Researcher: The problem here is a helical surface that mixes greasy side chains with charged ones. Acids dominate, but basic residues sit among them, so a binder needs hydrophobic contact without stranding charge. The target is a histidine kinase from Thermoflavifilum, possibly one domain of it, and the binder is a nanobody. Both chains are numbered sequentially.
Target sequence: MEPNKPQVGQSRPLDLLGKRALIAEQQKLASEISRLKLVLQAHAHDPLRDYILTELCVLEEELVQIEYALQQGDPS
Starting nanobody: QVQLVESGGGLVQAGGSLRLSCAASGSIADALLMGWYRQAPGKQRELVAAIFRSGRTAYADSVKGRFTLSRDNAKNTVYLQMNSLKPEDTAVYYCNVYDGRPYWGQGTQVTVSS
What does the starting interface look like?

Modeller: All three binding loops (CDRs) take part. In CDR1, binder L32 lies over target E32, R35 and L36, while L33 meets L48. In CDR2, F52 rests on Y51, I52 and E55, R53 pairs with E32, and R56 pairs with E55. In CDR3, Y98 reaches V39 and H43. One caution: the structures are predicted, and each binding verdict derives from interface scores computed on them, so nothing here is measured.

Researcher: The first step combines F52Y and A58P, both in CDR2. F52 covers target Y51, I52 and E55, and A58 touches Y51. What happens?

Modeller: The pair is predicted to diminish binding, so the baseline stays. The model doesn't place either new side chain reliably, so their contacts are unknown. F52Y adds a polar hydroxyl to a ring in a partly greasy spot, which may be a cost, but A58P could equally be responsible.

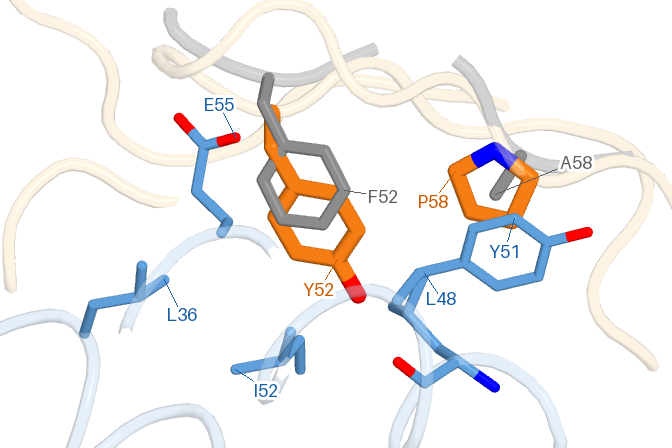
F52Y and A58P laid onto the earlier design's pose, near target L36, L48, Y51, I52 and E55, with old side chains gray, new ones orange and target residues blue. These views use one predicted model apiece and draw its polar contacts as dashes; the text goes by what most predictions agree on, which may be fewer bonds.

Researcher: Next is R56K alone. R56 forms a salt bridge with target E55 and leans on V58. Lysine keeps the positive charge. Is that enough?

Modeller: Apparently not: R56K is predicted to diminish binding, and the baseline holds. K56 has no dependable position in the model. Charge alone may not replace arginine's larger, flatter head group, which can offer both pairing and surface contact.

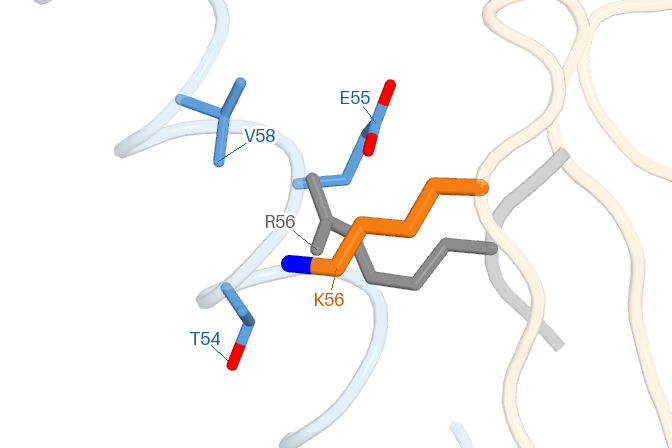
R56K beside target T54, E55 and V58.

Researcher: This step repeats R56K and adds A58V and D99Q. A58 sits against target Y51, and D99, in CDR3, makes a hydrogen bond to R35 through its backbone.

Modeller: Binding is again predicted to diminish, leaving the baseline unchanged. None of the three replacements is reliably placed. R56K already costs something by itself, so it probably contributes here. The separate effects of A58V and D99Q stay unresolved.

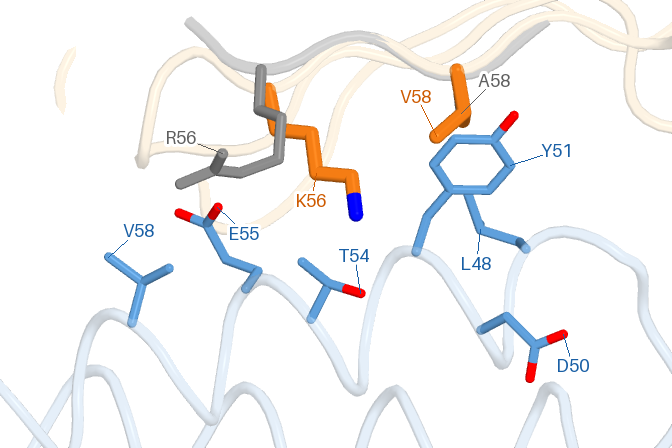
R56K and A58V laid onto the earlier design's pose, near target L48, D50, Y51, T54, E55 and V58.

Researcher: Now L32I in CDR1 with Y98L in CDR3. L32 covers target E32, R35 and L36. Y98 rests on V39 and hydrogen-bonds to H43. Both new residues are greasy.

Modeller: The combination is predicted to diminish binding, and we keep the baseline. Neither new contact set can be read with confidence. Leucine has no hydroxyl with which to keep the bond to H43, a plausible loss, though L32I may also matter.

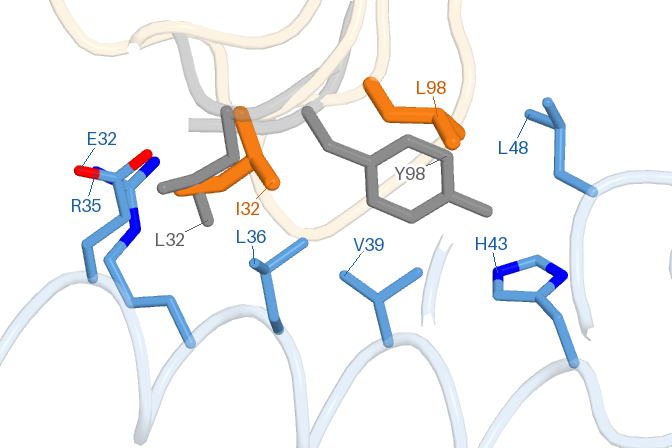
L32I and Y98L near target E32, R35, L36, V39, H43 and L48.

Researcher: Back to CDR2, with F52I and A58G. F52 still covers target Y51, I52 and E55, and A58 still touches Y51. Isoleucine stays hydrophobic but has no ring.

Modeller: This step is predicted to diminish binding too, so nothing is carried forward. The new side chains are not placed reliably. Losing the aromatic face beside Y51 may hurt, but A58G also strips away a small contact, and the two effects are not separated.

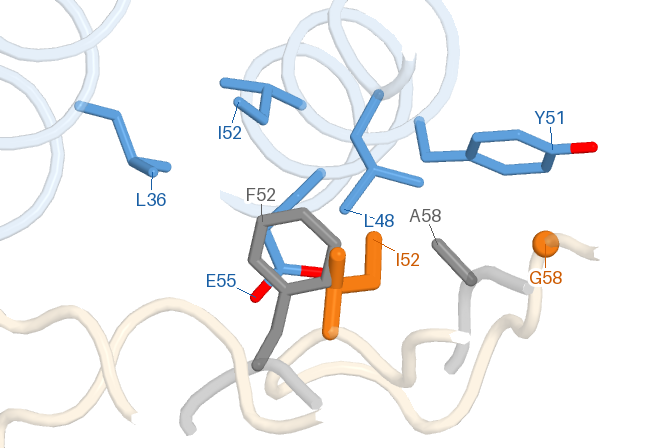
F52I and A58G near target L36, L48, Y51, I52 and E55.

Researcher: The next mutation is R53Y, on its own in CDR2. R53 makes a salt bridge with target E32, but it also sits close to K28, a like charge. What does an uncharged aromatic do there?

Modeller: It is predicted to boost binding, so R53Y joins the baseline. Y53 now lies against both K28 and E32. Elsewhere, D99 gains a salt bridge with R35, the backbone of D30 hydrogen-bonds to R35, and Y37 touches P47. Removing the repulsion near K28 may outweigh the lost pairing with E32.

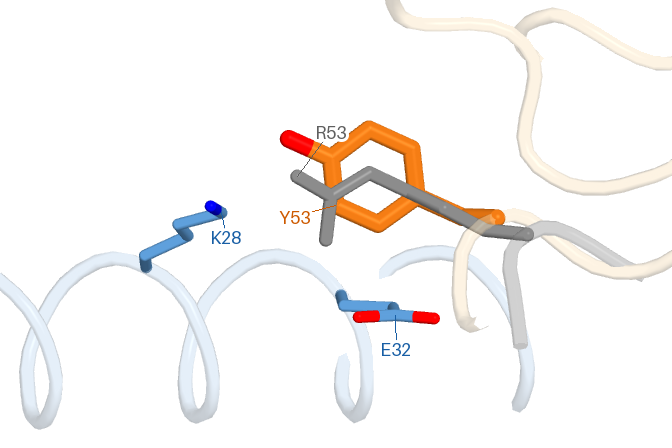
R53Y near target K28 and E32.

Researcher: From that baseline, Y53R restores the arginine, alongside R56N and A58N. Y53 touches target K28 and E32. R56 now bridges to both E55 and E62 and rests on V58, while A58 touches Y51.

Modeller: Binding is predicted to diminish strongly, and the baseline keeps Y53, R56 and A58. The model gives no trustworthy contacts for the new residues. Asparagine carries no charge to answer the two acids, so R56N is a likely contributor, but three mutations share this loss.

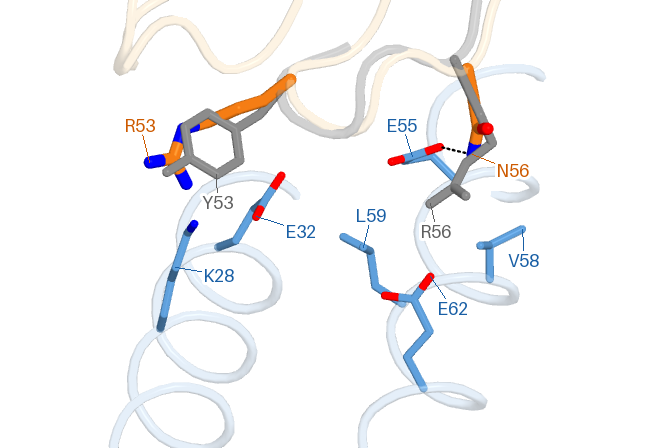
Y53R and R56N near target K28, E32, E55, V58, L59 and E62.

Researcher: M34T comes next, alone in CDR1. M34 makes no steady contact with the target. Can a position like that matter?

Modeller: In this prediction it does: M34T diminishes binding strongly, and the baseline stays put. T34 isn't placed with confidence either. With no direct contact to lose, the interface doesn't explain the result. An indirect effect on the nanobody's own packing is possible, since threonine is smaller and more polar than methionine.

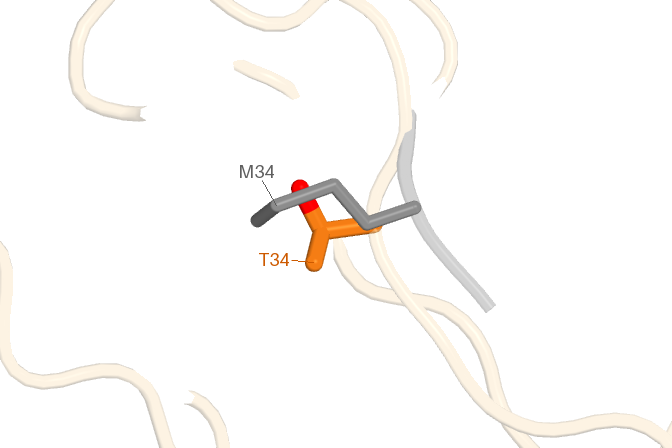
M34T, with no target residue close enough to be drawn.

Researcher: The next step joins L33N, A58M and Y59N. L33 rests on target L48 and I52, A58 on Y51, and Y59 uses its backbone to hydrogen-bond to Y51.

Modeller: Together they are predicted to diminish binding strongly, so the baseline is unchanged. Where the new side chains settle is uncertain. L33N puts a polar amide against two greasy residues, a probable penalty. The shares of A58M and Y59N can't be told apart from it.

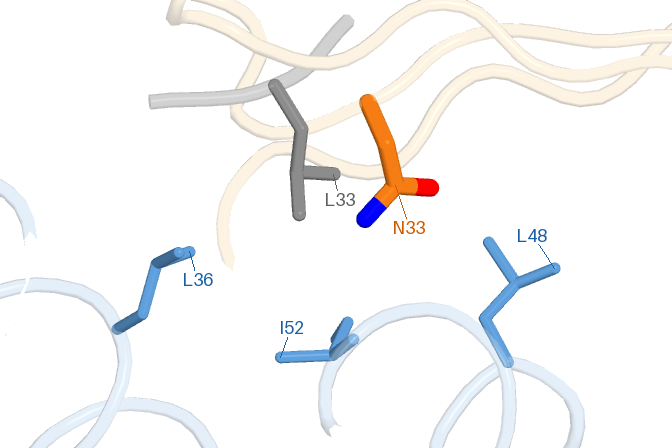
L33N near target L36, L48 and I52.

Researcher: Now Y53H, D99Q and P102E. Y53 covers target K28 and E32, D99 forms a salt bridge with R35, and P102 has no steady target contact.

Modeller: The trio is predicted to diminish binding, and Y53, D99 and P102 remain in the baseline. The new contacts can't be assigned reliably. Glutamine is neutral, so D99Q would give up the charge pairing with R35. That is a reasonable suspicion, not an isolated effect.

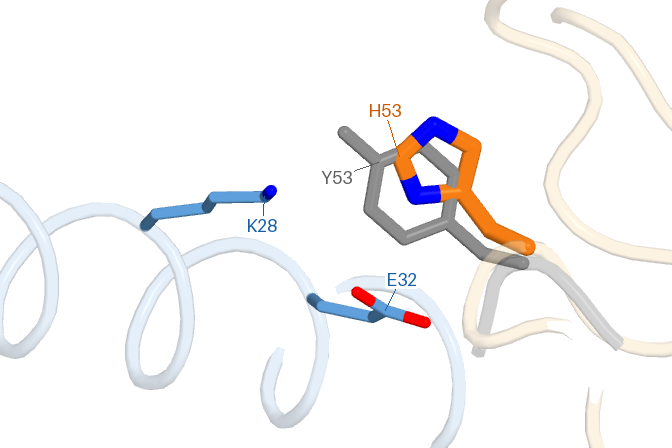
Y53H near target K28 and E32.

Researcher: F52W is next, again with A58G. F52 lies over target Y51, I52 and E55, and A58 touches Y51. Tryptophan keeps the aromatic character and adds size.

Modeller: This is predicted to diminish binding strongly, leaving the baseline as it was. Neither replacement has a dependable pose. Tryptophan may be too bulky for the space phenylalanine fills, although A58G is part of the change here as well.

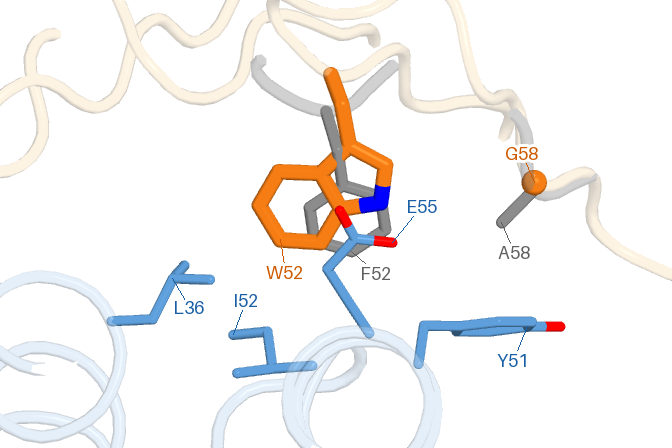
F52W and A58G laid onto the earlier design's pose, near target L36, Y51, I52 and E55.

Researcher: This step pairs Y53R, restoring arginine once more, with Y98D. Y53 touches target K28 and E32. Y98 rests on V39 and H43 and hydrogen-bonds to D46. Does a small acid work in place of that tyrosine?

Modeller: The pair is predicted to boost binding, and both mutations enter the baseline. R53 regains its salt bridge with E32 but sits near R35, a like charge. D98 keeps only V39, while L33 and Y37 pick up H43. Some contacts with I52, P47 and Y51 disappear.

The baseline now differs from the starting design only by Y98D, which therefore ranks as a predicted improvement on that background. Swapping a bulky ring for a small acid may suit the polar surroundings near H43.

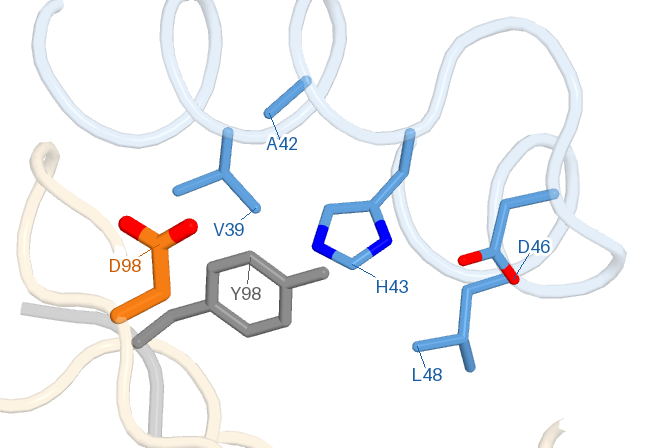
Y98D near target V39, A42, H43, D46 and L48.

Researcher: A58N now comes by itself. A58 makes one modest contact, with target Y51. Does a polar side chain add anything?

Modeller: It adds contacts, yet it is predicted to diminish binding, so A58 stays in the baseline. N58 touches L48 and Y51 and hydrogen-bonds to Y51. Those gains don't explain the poorer outcome, a reminder that more contacts need not mean better predicted binding.

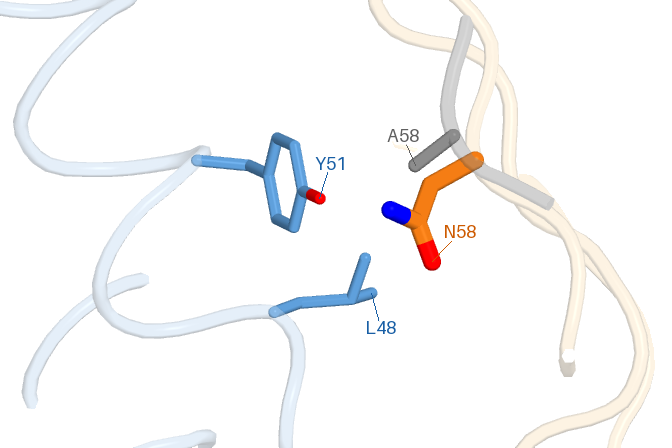
A58N near target L48 and Y51.

Researcher: A58N returns, this time with M34T and G100P. M34 has no steady target contact, A58 touches target Y51, and G100, in CDR3, only grazes R35, L38 and V39.

Modeller: The three together are predicted to boost binding strongly, and all become part of the baseline. T34 still makes no steady contact, N58 rests on Y51, and P100 sits against L38. D98 gains a hydrogen bond to H43, L47 reaches Y51, and R56 regains V58, while L33 and Y37 lose their contacts with H43.

Proline's extra surface over L38 may help, but G100P is never tested alone. M34T and A58N each look harmful singly on earlier baselines, so the benefit belongs to the combination.

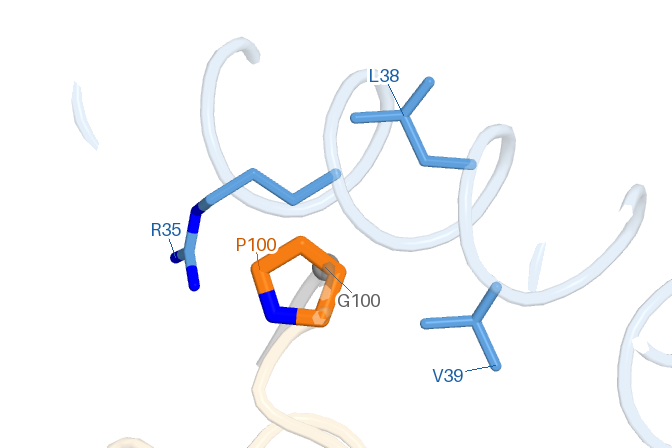
G100P near target R35, L38 and V39.

Researcher: The next pair is L32E and S54H. L32 covers target E32, R35 and L36, and S54 hydrogen-bonds to E55. Could an acid in CDR1 exploit R35?

Modeller: It does form that salt bridge, but the pair is predicted to diminish binding strongly, and the baseline stays. E32 on the binder also touches V39, yet contact with L36 is gone. H54 has only marginal contact with E32 and L59, without the bond to E55. The new charge pair may not repay the lost hydrophobic cover, though S54H is a second possible cause.

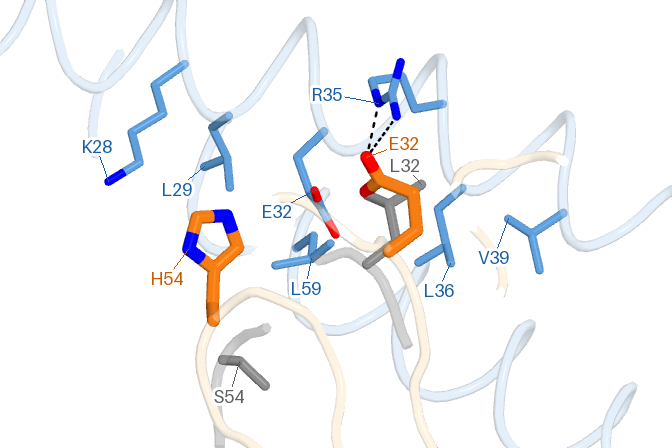
L32E and S54H near target K28, L29, E32, R35, L36, V39 and L59.

Researcher: R53S is a single mutation in CDR2. R53 rests on target E32 and forms a salt bridge with it. Can a small polar residue do the same work?

Modeller: Only in part. R53S is predicted to diminish binding, so R53 remains in the baseline. S53 hydrogen-bonds to E32, but serine has neither the positive charge nor the reach of arginine, which probably makes the interaction weaker.

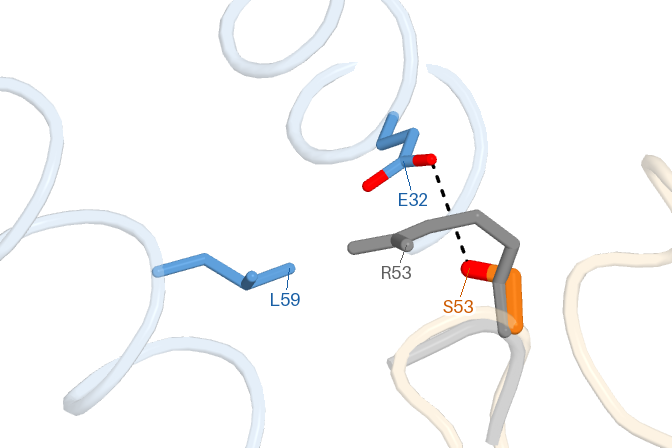
R53S near target E32 and L59.

Researcher: F52L tests the phenylalanine position without a partner mutation. F52 now covers target L36, Y51, I52 and E55. Is a smaller greasy residue sufficient?

Modeller: No: F52L is predicted to diminish binding strongly, and the baseline keeps F52. L52 holds on to Y51 and E55 but loses L36 and I52. Contacts shift elsewhere too, with L32 and L33 reaching V39 while R56 leaves V58. Leucine's smaller, non-aromatic side chain likely covers too little of this patch.

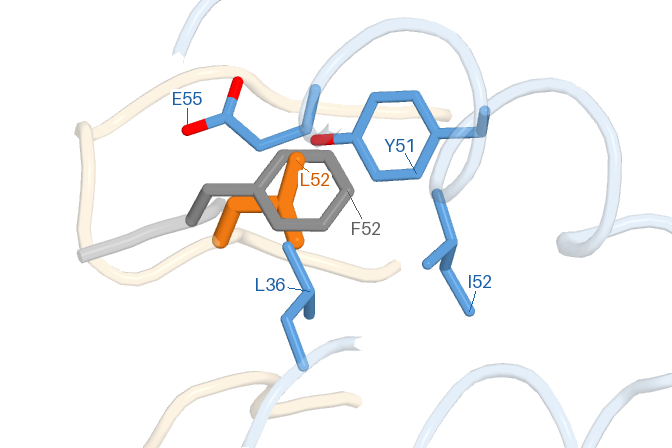
F52L near target L36, Y51, I52 and E55.

Researcher: Now L32W, R53I and N58S together. L32 covers target E32, R35 and L36, R53 bridges to E32, and N58 rests on Y51.

Modeller: Binding is predicted to diminish strongly, so none of the three is kept. Their new contacts can't be read with confidence. Isoleucine cannot pair with E32, which makes R53I a likely part of the loss, but L32W and N58S are not separated from it.

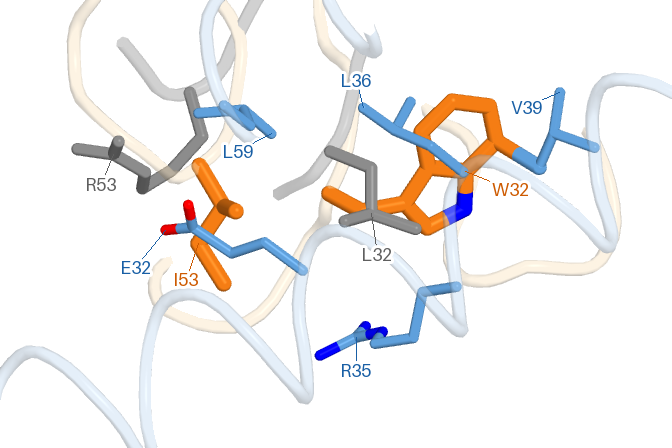
L32W and R53I near target E32, R35, L36, V39 and L59.

Researcher: R56Y asks whether an aromatic can replace the other CDR2 arginine. R56 bridges to target E55 and E62 and rests on V58.

Modeller: It is predicted to diminish binding strongly, and R56 stays in the baseline. Y56 lies against T54 and E55, but both salt bridges and the V58 contact are gone. A neutral ring probably cannot make up for a positive charge between two acids.

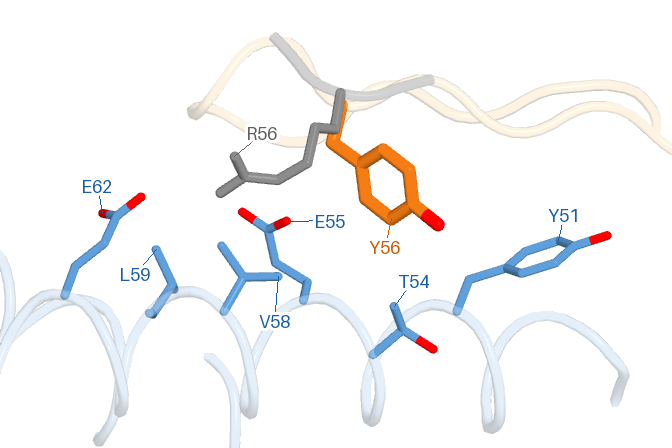
R56Y near target Y51, T54, E55, V58, L59 and E62.

Researcher: Which design is best overall, then?

Modeller: The one that carries M34T, A58N, Y98D and G100P relative to the start. Its binding is predicted to be strongly better than the starting design's.
Best design: QVQLVESGGGLVQAGGSLRLSCAASGSIADALLTGWYRQAPGKQRELVAAIFRSGRTNYADSVKGRFTLSRDNAKNTVYLQMNSLKPEDTAVYYCNVDDPRPYWGQGTQVTVSS

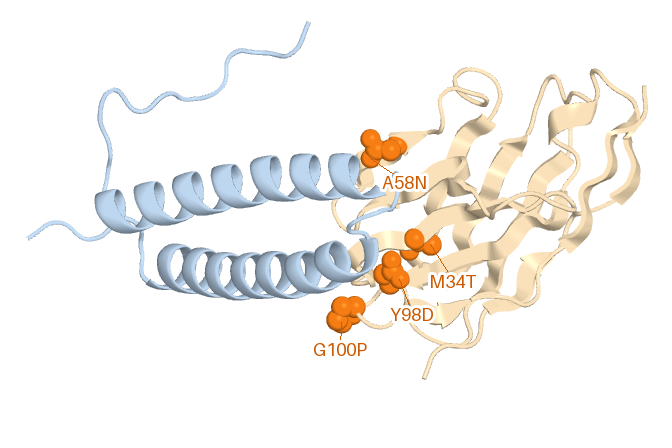
The whole complex, target pale blue and binder pale orange, with the side chains that differ from the start as orange spheres.

Researcher: What does this target want from a binder?

Modeller: The predictions favor a greasy core framed by well-placed charges. At position 52, keep phenylalanine over L36, Y51, I52 and E55: leucine alone fails there, and tyrosine, isoleucine and tryptophan do no better in combinations. Keep leucine at 32 and 33 as the working choice, since every step that changes either one loses, though always with partner mutations.

At 56, the predictions favor arginine facing E55 and E62; lysine and tyrosine each fall short alone. Position 53 depends on context. Tyrosine beats arginine in the starting background, but arginine works alongside D98 and beats serine there. Tyrosine with D98 is untested.

In CDR3, a small acid at 98 is favored near V39 and H43. Aspartate at 99 can pair with R35, and glutamine there appears only in losing combinations. Proline at 100 is promising over L38, with its own contribution unproven.

Avoid giving up charge opposite the acids, or trading hydrophobic cover for a single new salt bridge. Treat 34 and 58 with care: threonine and asparagine look poor alone, yet belong to the best combination. Whether any of these designs really binds remains unknown.